Student: One glutamate on the target, a HEAT repeat-containing protein from Halobacteriales, sits among several positive side chains of an 82-residue minibinder.

The target is: MEDLPTDVRTVLSQLFAEGRRALAEDDDPATARESVTSAASVVRNKLPDGEFKRELRHGCERVVDLLDTGDEPADADAAVEYLAAMERRLDAVE

The starting binder is: SKKELKKAKKAFKKALLKIFADDEVLAEAAMKVLVRKIMKGRITLEEFKKVLLKLGSDKGNVSFKDVIKIAEKFYKEFKKLN

A model of the two together, with the target as the first chain:
């Protein structure tokens, strides 16, 4: 069972939660995208290679894609669901 | 004052680097998310202190008394101006 360092897990959880609340409470996809981009950087640099890292990288990419639609409305509901799922995944790791 | 906020922000950034053992990736990410939460009113002072204690829970011999004092000063100066 992989242990994720407390500092990495906490920073990632804070970033995903901030992104989710920016969408859900402020309708602010730019802030959500910034939070997820920061989280993707932490995932890339701090997580060991493996399935968990690939899952979080994929989730971050999906959120960015859902929010970066040019002139079309962002799919904030889908993005919120991906963010909530990543938060739950982080909470399952001790 | 803006001068006091700049001084407190510099001290807080240095304290974060101590928590993260000079890991700039983690320190920068933490700084960004915590400042955003303070700006948006999404984190109370008590919650802010708890997050910092959790971040440093595995870090032997970091003086969290000093780190928490520095963090509290920054939080309060930031809230005064924002």
């Amino acid at each position: 069972m992989e242990d994720l360092p407390t500092d990495v897990r906490t920073v990632l959880s804070q970033l995903f939660a901030e992104g989710r609340r920016a969408l859900a409470e402020d309708d602010d996809p730019a802030t959500a995208r910034e939070s997820v981009t920061s989280a993707a950087s932490v995932v890339r640099n701090k997580l060991p290679d493996g399935e968990f890292k690939r899952e979080l990288r994929h989730g971050c990419e999906r959120v960015v894609d859902l929010l970066d639609t040019g002139d079309e409305p962002a799919d904030a509901d889908a993005a919120v669901e991906y963010l909530a799922a990543m938060e739950r995944r982080l909470d399952a790791v001790e | 004052s803006k001068k006091e906020l700049k001084k407190a922000k510099k001290a807080f950034k240095k304290a974060l680097l101590k928590i993260f053992a000079d890991d700039e990736v983690l320190a920068e990410a933490a700084m960004k998310v915590l400042v955003r939460k303070i700006m948006k009113g999404r984190i109370t002072l008590e919650e802010f202190k708890k997050v910092l204690l959790k971040l440093g829970s595995d870090k032997g011999n970091v003086s969290f008394k000093d780190v928490i004092k520095i963090a509290e000063k920054f939080y309060k100066e930031f809230k005064k101006l924002n």

What surrounds that glutamate?

Tutor: That is target Glu18, which meets binder Arg36, Lys37 and Arg42. Further along, target Val8, Val11 and Val42 form a nonpolar patch flanked by Asp7 and Lys46. All structures and effects on binding here are computed, not measured. Each mutant is compared with the working design, meaning the best so far.

Student: What does R42D do to predicted affinity?

Tutor: It reduces it sharply. Binder Arg42, in a loop, forms salt bridges with target Glu18, Glu25 and Asp26 and hydrogen-bonds to the backbone of Arg21. With aspartate, no reliable complex emerges, probably because that acidic cluster repels it.

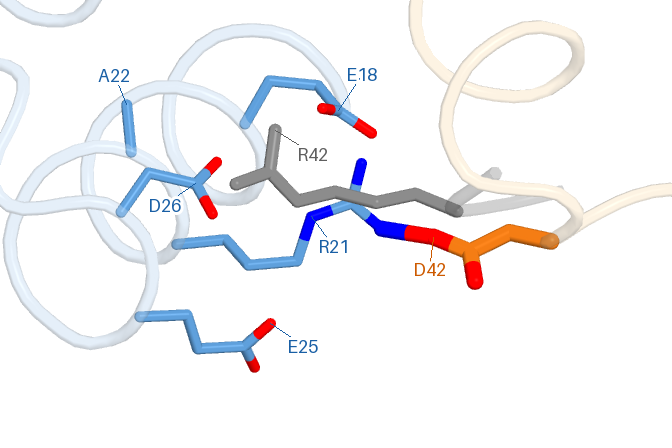
R42D near target Glu18, Glu25 and Asp26, with the old side chain gray, the new one orange and target residues blue. In every panel, a dashed line is a polar contact in that particular model; the text follows the consensus of the predictions, so the two can differ.

Student: Does K54R disrupt association?

Tutor: No, predicted association is about the same, so lysine stays. In binder helix 3, arginine adds packing against target Thr10 but, like lysine, leaves a positive charge near target Arg9.

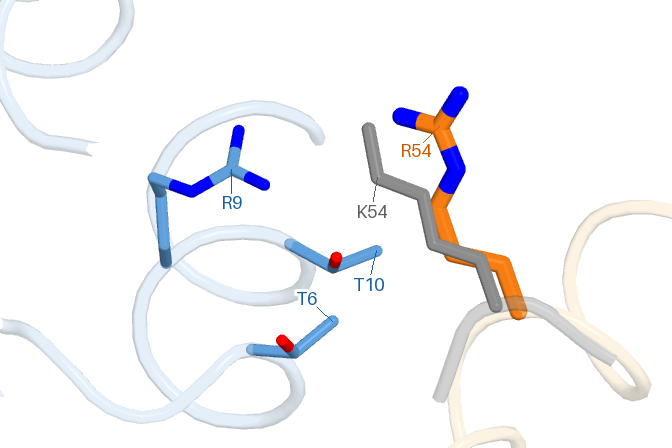
K54R beside target Thr6, Arg9 and Thr10.

Student: Is F20Y predicted to improve on the working design?

Tutor: No, it is a large step backward. Phe20, in binder helix 1, rests against target Asp7 and Val11, while the mutant has no convincing placement. The added hydroxyl may lack room or a partner.

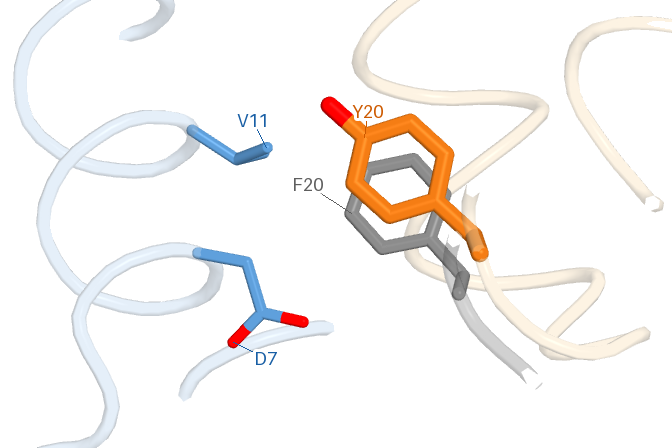
F20Y beside target Asp7 and Val11.

Student: Say we introduce L26W and K37N. Gain, loss or no real change?

Tutor: A heavy predicted loss. In binder helix 2, Leu26 touches target Val8, Val11 and Lys46, while Lys37 hydrogen-bonds to target Gln14 and pairs with Glu18. The mutant's docking is uncertain. Tryptophan's bulk, the missing charge or both could be responsible.

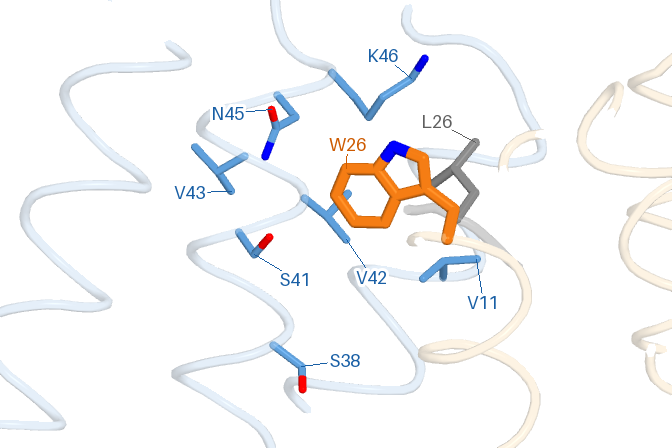
L26W laid onto the earlier design's pose, near target Val11, Val42 and Lys46.

Student: Were the binder to carry K37H and L55S, how would it fare?

Tutor: Likely far worse, with no dependable bound structure. Histidine is short and mostly neutral, a doubtful partner for target Glu18. Serine removes most of the helix 3 side chain lying against target Asp7 and Thr10. Their effects cannot be separated.

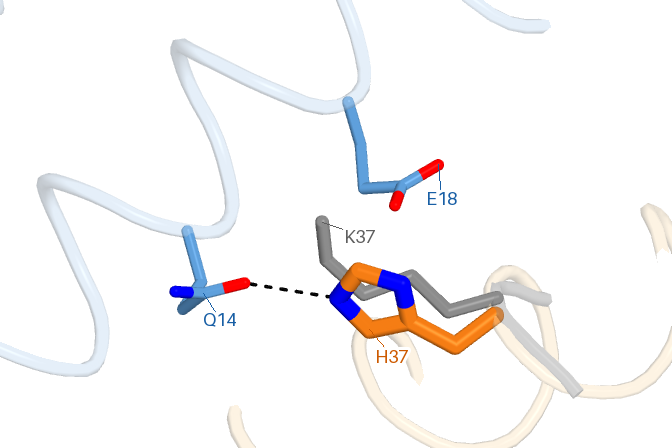
K37H beside target Gln14 and Glu18.

Student: What does V33A do to affinity?

Tutor: It greatly reduces predicted affinity. Val33, in binder helix 2, sits against target Gln14, Leu15 and Glu18. Removing just two methyl groups leaves no credible complex, suggesting that valine fills an important space.

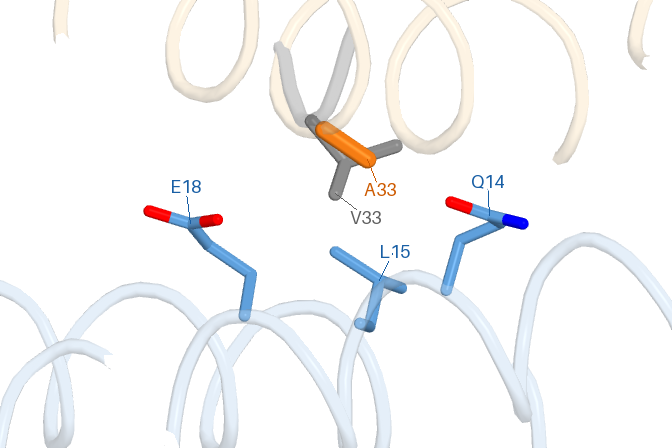
V33A beside target Gln14, Leu15 and Glu18.

Student: Does F20L disrupt association?

Tutor: No, predicted association is strongly promoted, and F20L enters the working design. Binder Leu20 keeps the contact with target Asp7 but gives up Val11. Binder Leu26 trades target Lys46 for Asp7, and binder Val25 loses target Val42. The smaller side chain may let the helices settle better, though the contacts alone don't explain so large a gain.

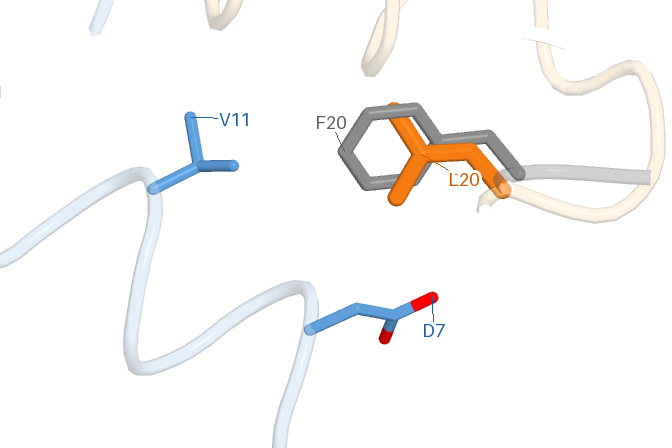
F20L beside target Asp7 and Val11.

Student: Is the mutant with R36S and L55M a predicted improvement?

Tutor: Yes, and both changes carry forward. In binder helix 2, Ser36 gives up arginine's contact with target Thr31 and salt bridge to Glu34, but gains a hydrogen bond to Glu18. Binder Met55 retains target Asp7 and Thr10 and also reaches Val11, plausibly through its longer, flexible chain. Either change could supply the benefit.

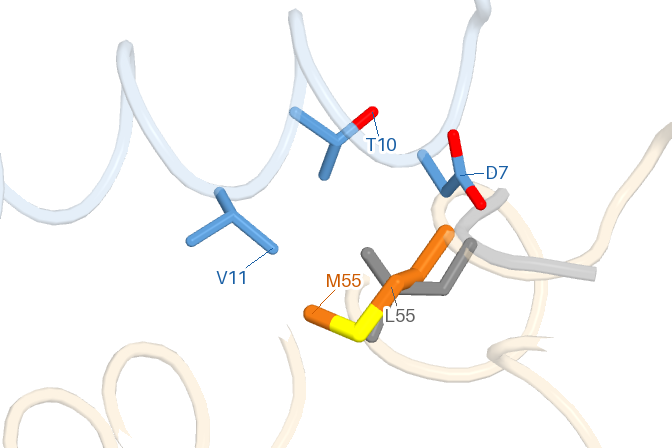
L55M beside target Asp7, Thr10 and Val11.

Student: Say we add A29I. Gain, loss or neither?

Tutor: A predicted loss. Ala29, in binder helix 2, only grazes target Val11, Leu15 and Val42. Isoleucine presses against the latter two, but binder Asp23, Val25 and Leu26 each lose packing, so its bulk may displace its neighbors.

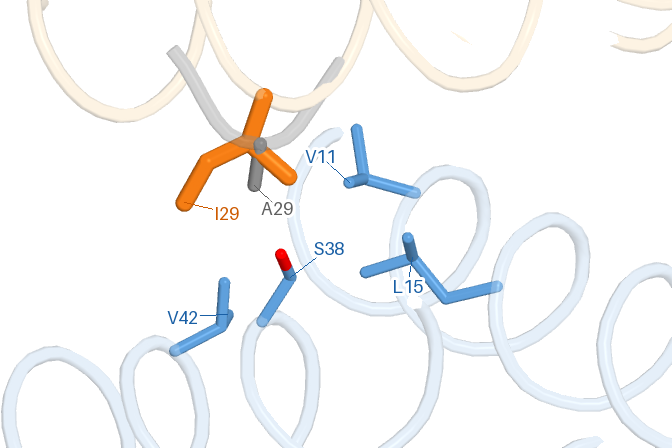
A29I near target Val11, Leu15 and Val42.

Student: How would a binder carrying D23L and A30W fare?

Tutor: Likely far worse, with no trustworthy placement. Asp23, in a binder loop, forms a salt bridge with target Lys46, which leucine cannot make. Binder Ala30, in helix 2, lies against target Val11, where tryptophan may not fit.

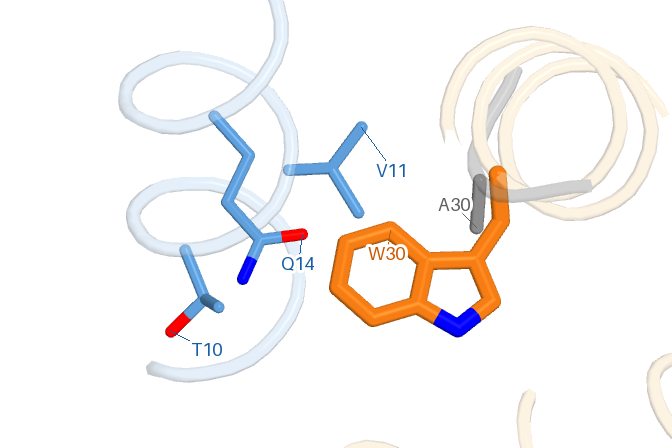
A30W near target Thr10, Val11 and Gln14.

Student: What do K37E and V51Y do to affinity?

Tutor: They cut predicted affinity steeply. Binder Glu37 finds a salt bridge with target Arg21, but faces like-charged Glu18, formerly lysine's partner. In binder helix 3, Tyr51 keeps valine's contact with target Gln14 and adds Thr10. Repulsion is a plausible cause, though tyrosine may contribute.

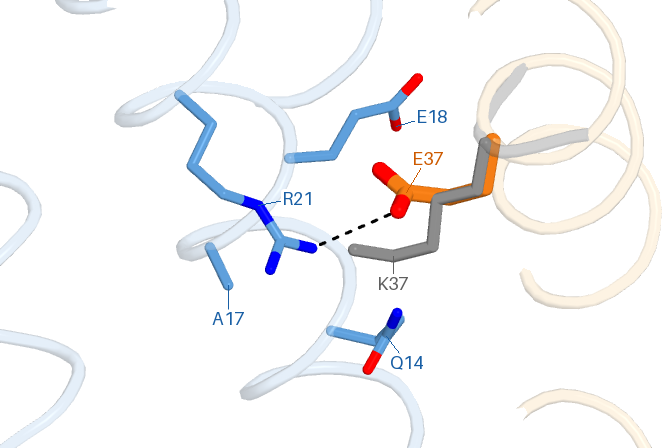
K37E near target Gln14, Glu18 and Arg21.

Student: Does K59R disrupt association?

Tutor: No, modelled association is essentially unaffected, and lysine stays. Lys59, in binder helix 3, pairs with target Asp7, whereas arginine holds no lasting contact. Gains elsewhere, including a salt bridge from binder Lys40 to target Asp26, may compensate.

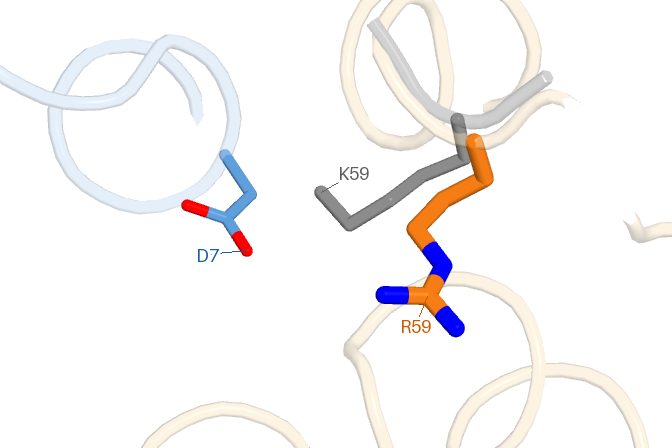
K59R near target Asp7.

Student: Is L26F predicted to be an improvement?

Tutor: No, a step backward. Binder Leu26 now touches target Asp7, Val8, Val11 and Val42. Phenylalanine keeps these and adds Lys46, but binder Asp23, Val25 and Lys54 lose packing. The ring may be too large to fit without shifting them.

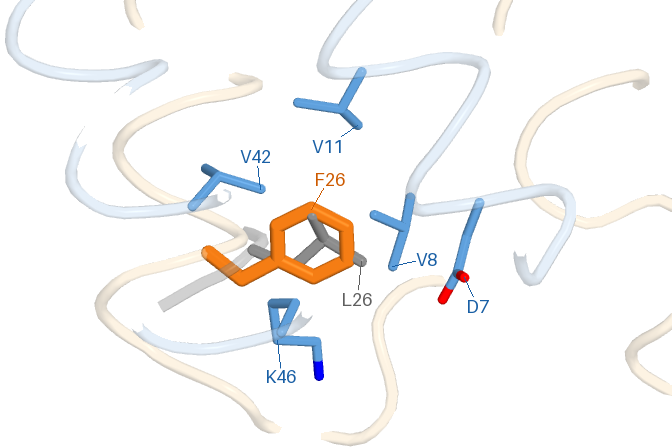
L26F among target Asp7, Val8, Val11, Val42 and Lys46.

Student: Say we combine S36R and S57K. Gain, loss or no real change?

Tutor: A computed loss. Binder Arg36 regains target Thr31 and Glu34 but lacks serine's hydrogen bond to Glu18. Binder position 57, in helix 3, only brushes target Thr6 either way. This hints that serine suits position 36, without isolating it.

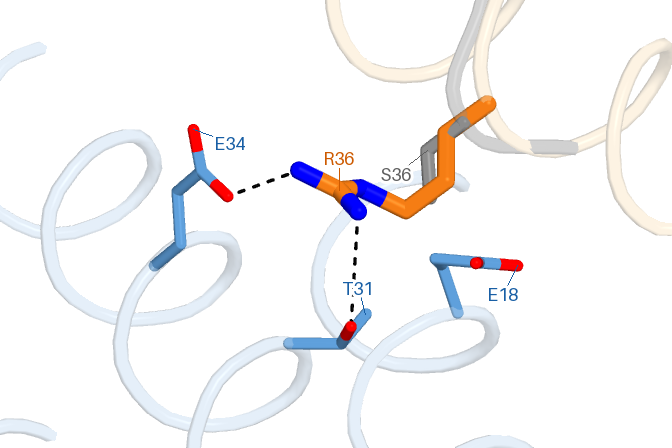
S36R near target Glu18, Thr31 and Glu34.

Student: Were the binder to carry L20I and A30G, how would it compare?

Tutor: Likely far worse. Binder Ile20 scarcely reaches target Asp7, and binder Gly30 scarcely reaches target Val11, where both predecessors pack. Glycine also tends to loosen helices, so either change could matter.

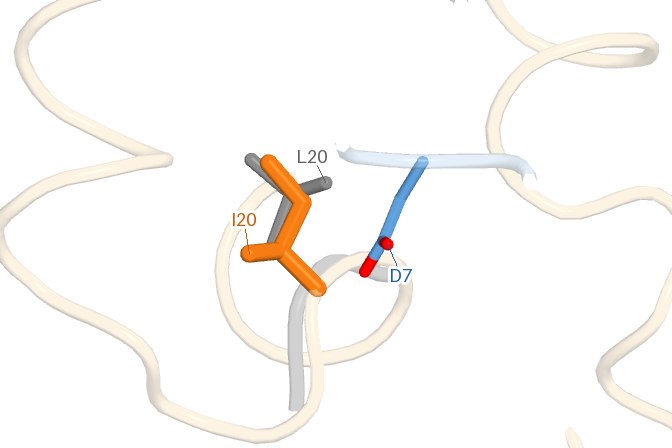
L20I near target Asp7.

Student: What do A30Y and K54E do to affinity?

Tutor: Predicted affinity falls a long way. Binder Tyr30 touches target Gln14 as well as Val11, while binder Lys37 and Val51 lose Gln14, which suggests crowding. Binder Glu54 loses lysine's packing against target Thr10 and makes no steady pair with Arg9. Neither change can be blamed alone.

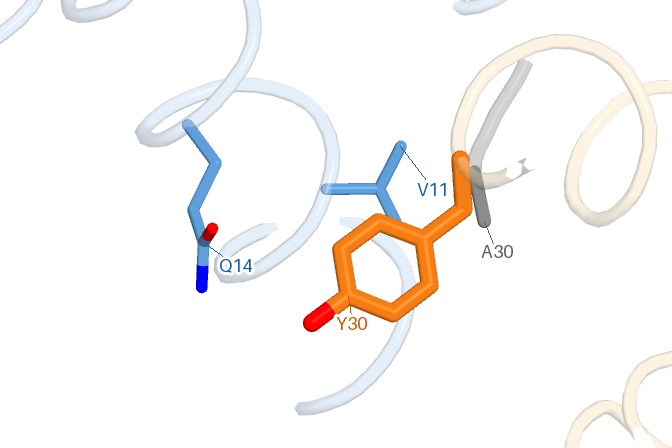
A30Y beside target Val11 and Gln14.

Student: Does L26D disrupt association?

Tutor: Yes, severely in the prediction, which finds no reliable bound arrangement. Binder Leu26 nestles among target Val8, Val11 and Val42. Burying a carboxylate there, next to target Asp7, is probably costly.

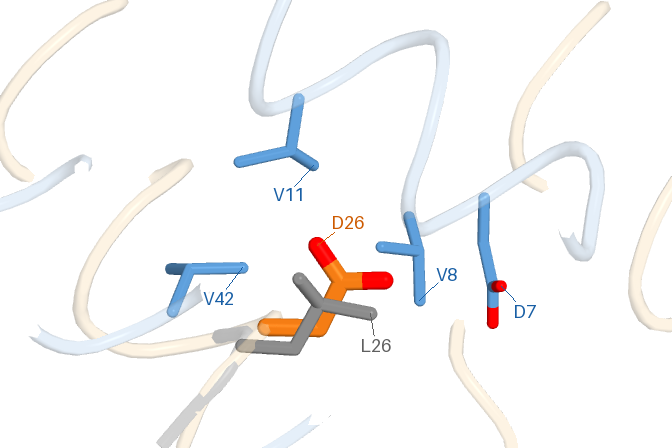
L26D laid onto the earlier design's pose, among target Asp7, Val8, Val11 and Val42.

Student: Is F64D predicted to improve on the working design?

Tutor: Yes, and it is kept. Neither side chain, in binder helix 4, steadily touches the target. Elsewhere, binder Val25 regains target Val42 and binder Asp58 hydrogen-bonds to target Thr6, while binder Asp23 and Ser36 lose some packing. The effect appears indirect, and the contacts don't settle its cause.

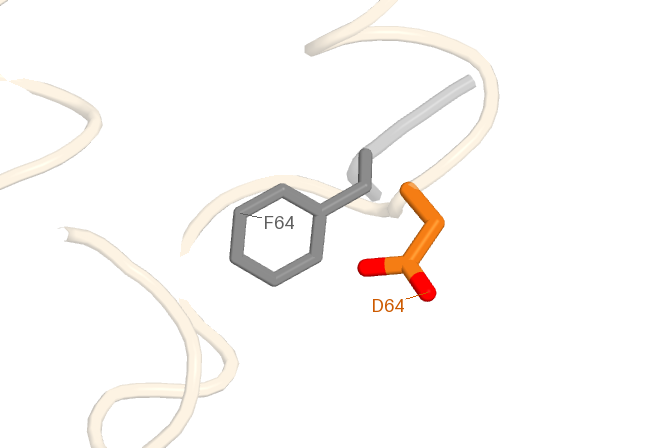
F64D, with no target residue close enough to draw.

Student: Say we make D23L alone. Gain, loss or neither?

Tutor: A large predicted loss. Binder Asp23 pairs with target Lys46 despite lying near like-charged Asp7. Leucine hardly meets either, suggesting that the salt bridge outweighs the repulsion.

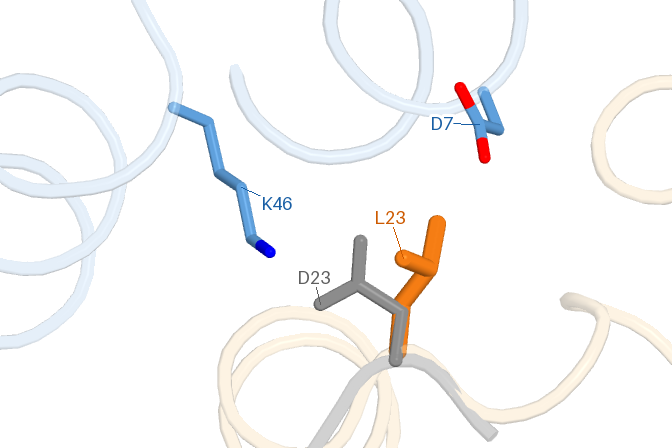
D23L near target Asp7 and Lys46.

Student: Which design ranks best overall?

Tutor: The one carrying F20L, R36S, L55M and F64D, which has a confidently modelled interface and is predicted to bind far better than the start.

Its sequence is: SKKELKKAKKAFKKALLKILADDEVLAEAAMKVLVSKIMKGRITLEEFKKVLLKMGSDKGNVSDKDVIKIAEKFYKEFKKLN

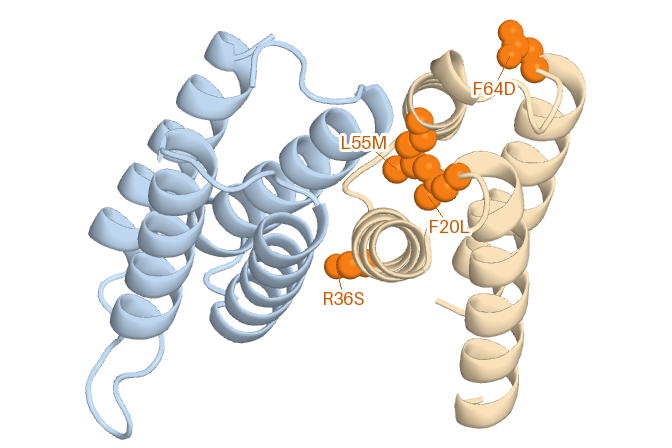
The final complex, with the target pale blue, the binder pale orange and side chains that differ from the start as orange spheres.

Student: What does this target want from a binder?

Tutor: The predictions favor medium-sized nonpolar side chains along the target's helices: binder Leu20 against target Asp7, Leu26 in the valine patch, and Val33 against target Gln14, Leu15 and Glu18. Binder Met55, reaching target Val11, and Ser36, hydrogen-bonding to target Glu18, are favored as a pair.

They also favor complementary charges, with binder Lys37 and Arg42 at the acidic region around target Glu18, and binder Asp23 opposite target Lys46. Binder positions 54 and 59 accept lysine or arginine, and position 64, away from the interface, prefers aspartate to phenylalanine.

They disfavor acids facing target Glu18, and, on the binder, tyrosine at 20, an acid or ring at 26, trimming Val33 and enlarging Ala29. Binder Ala30 also seems best retained, although its replacements all come with a second change. At this site, a larger side chain often gains contacts of its own while its neighbors lose theirs.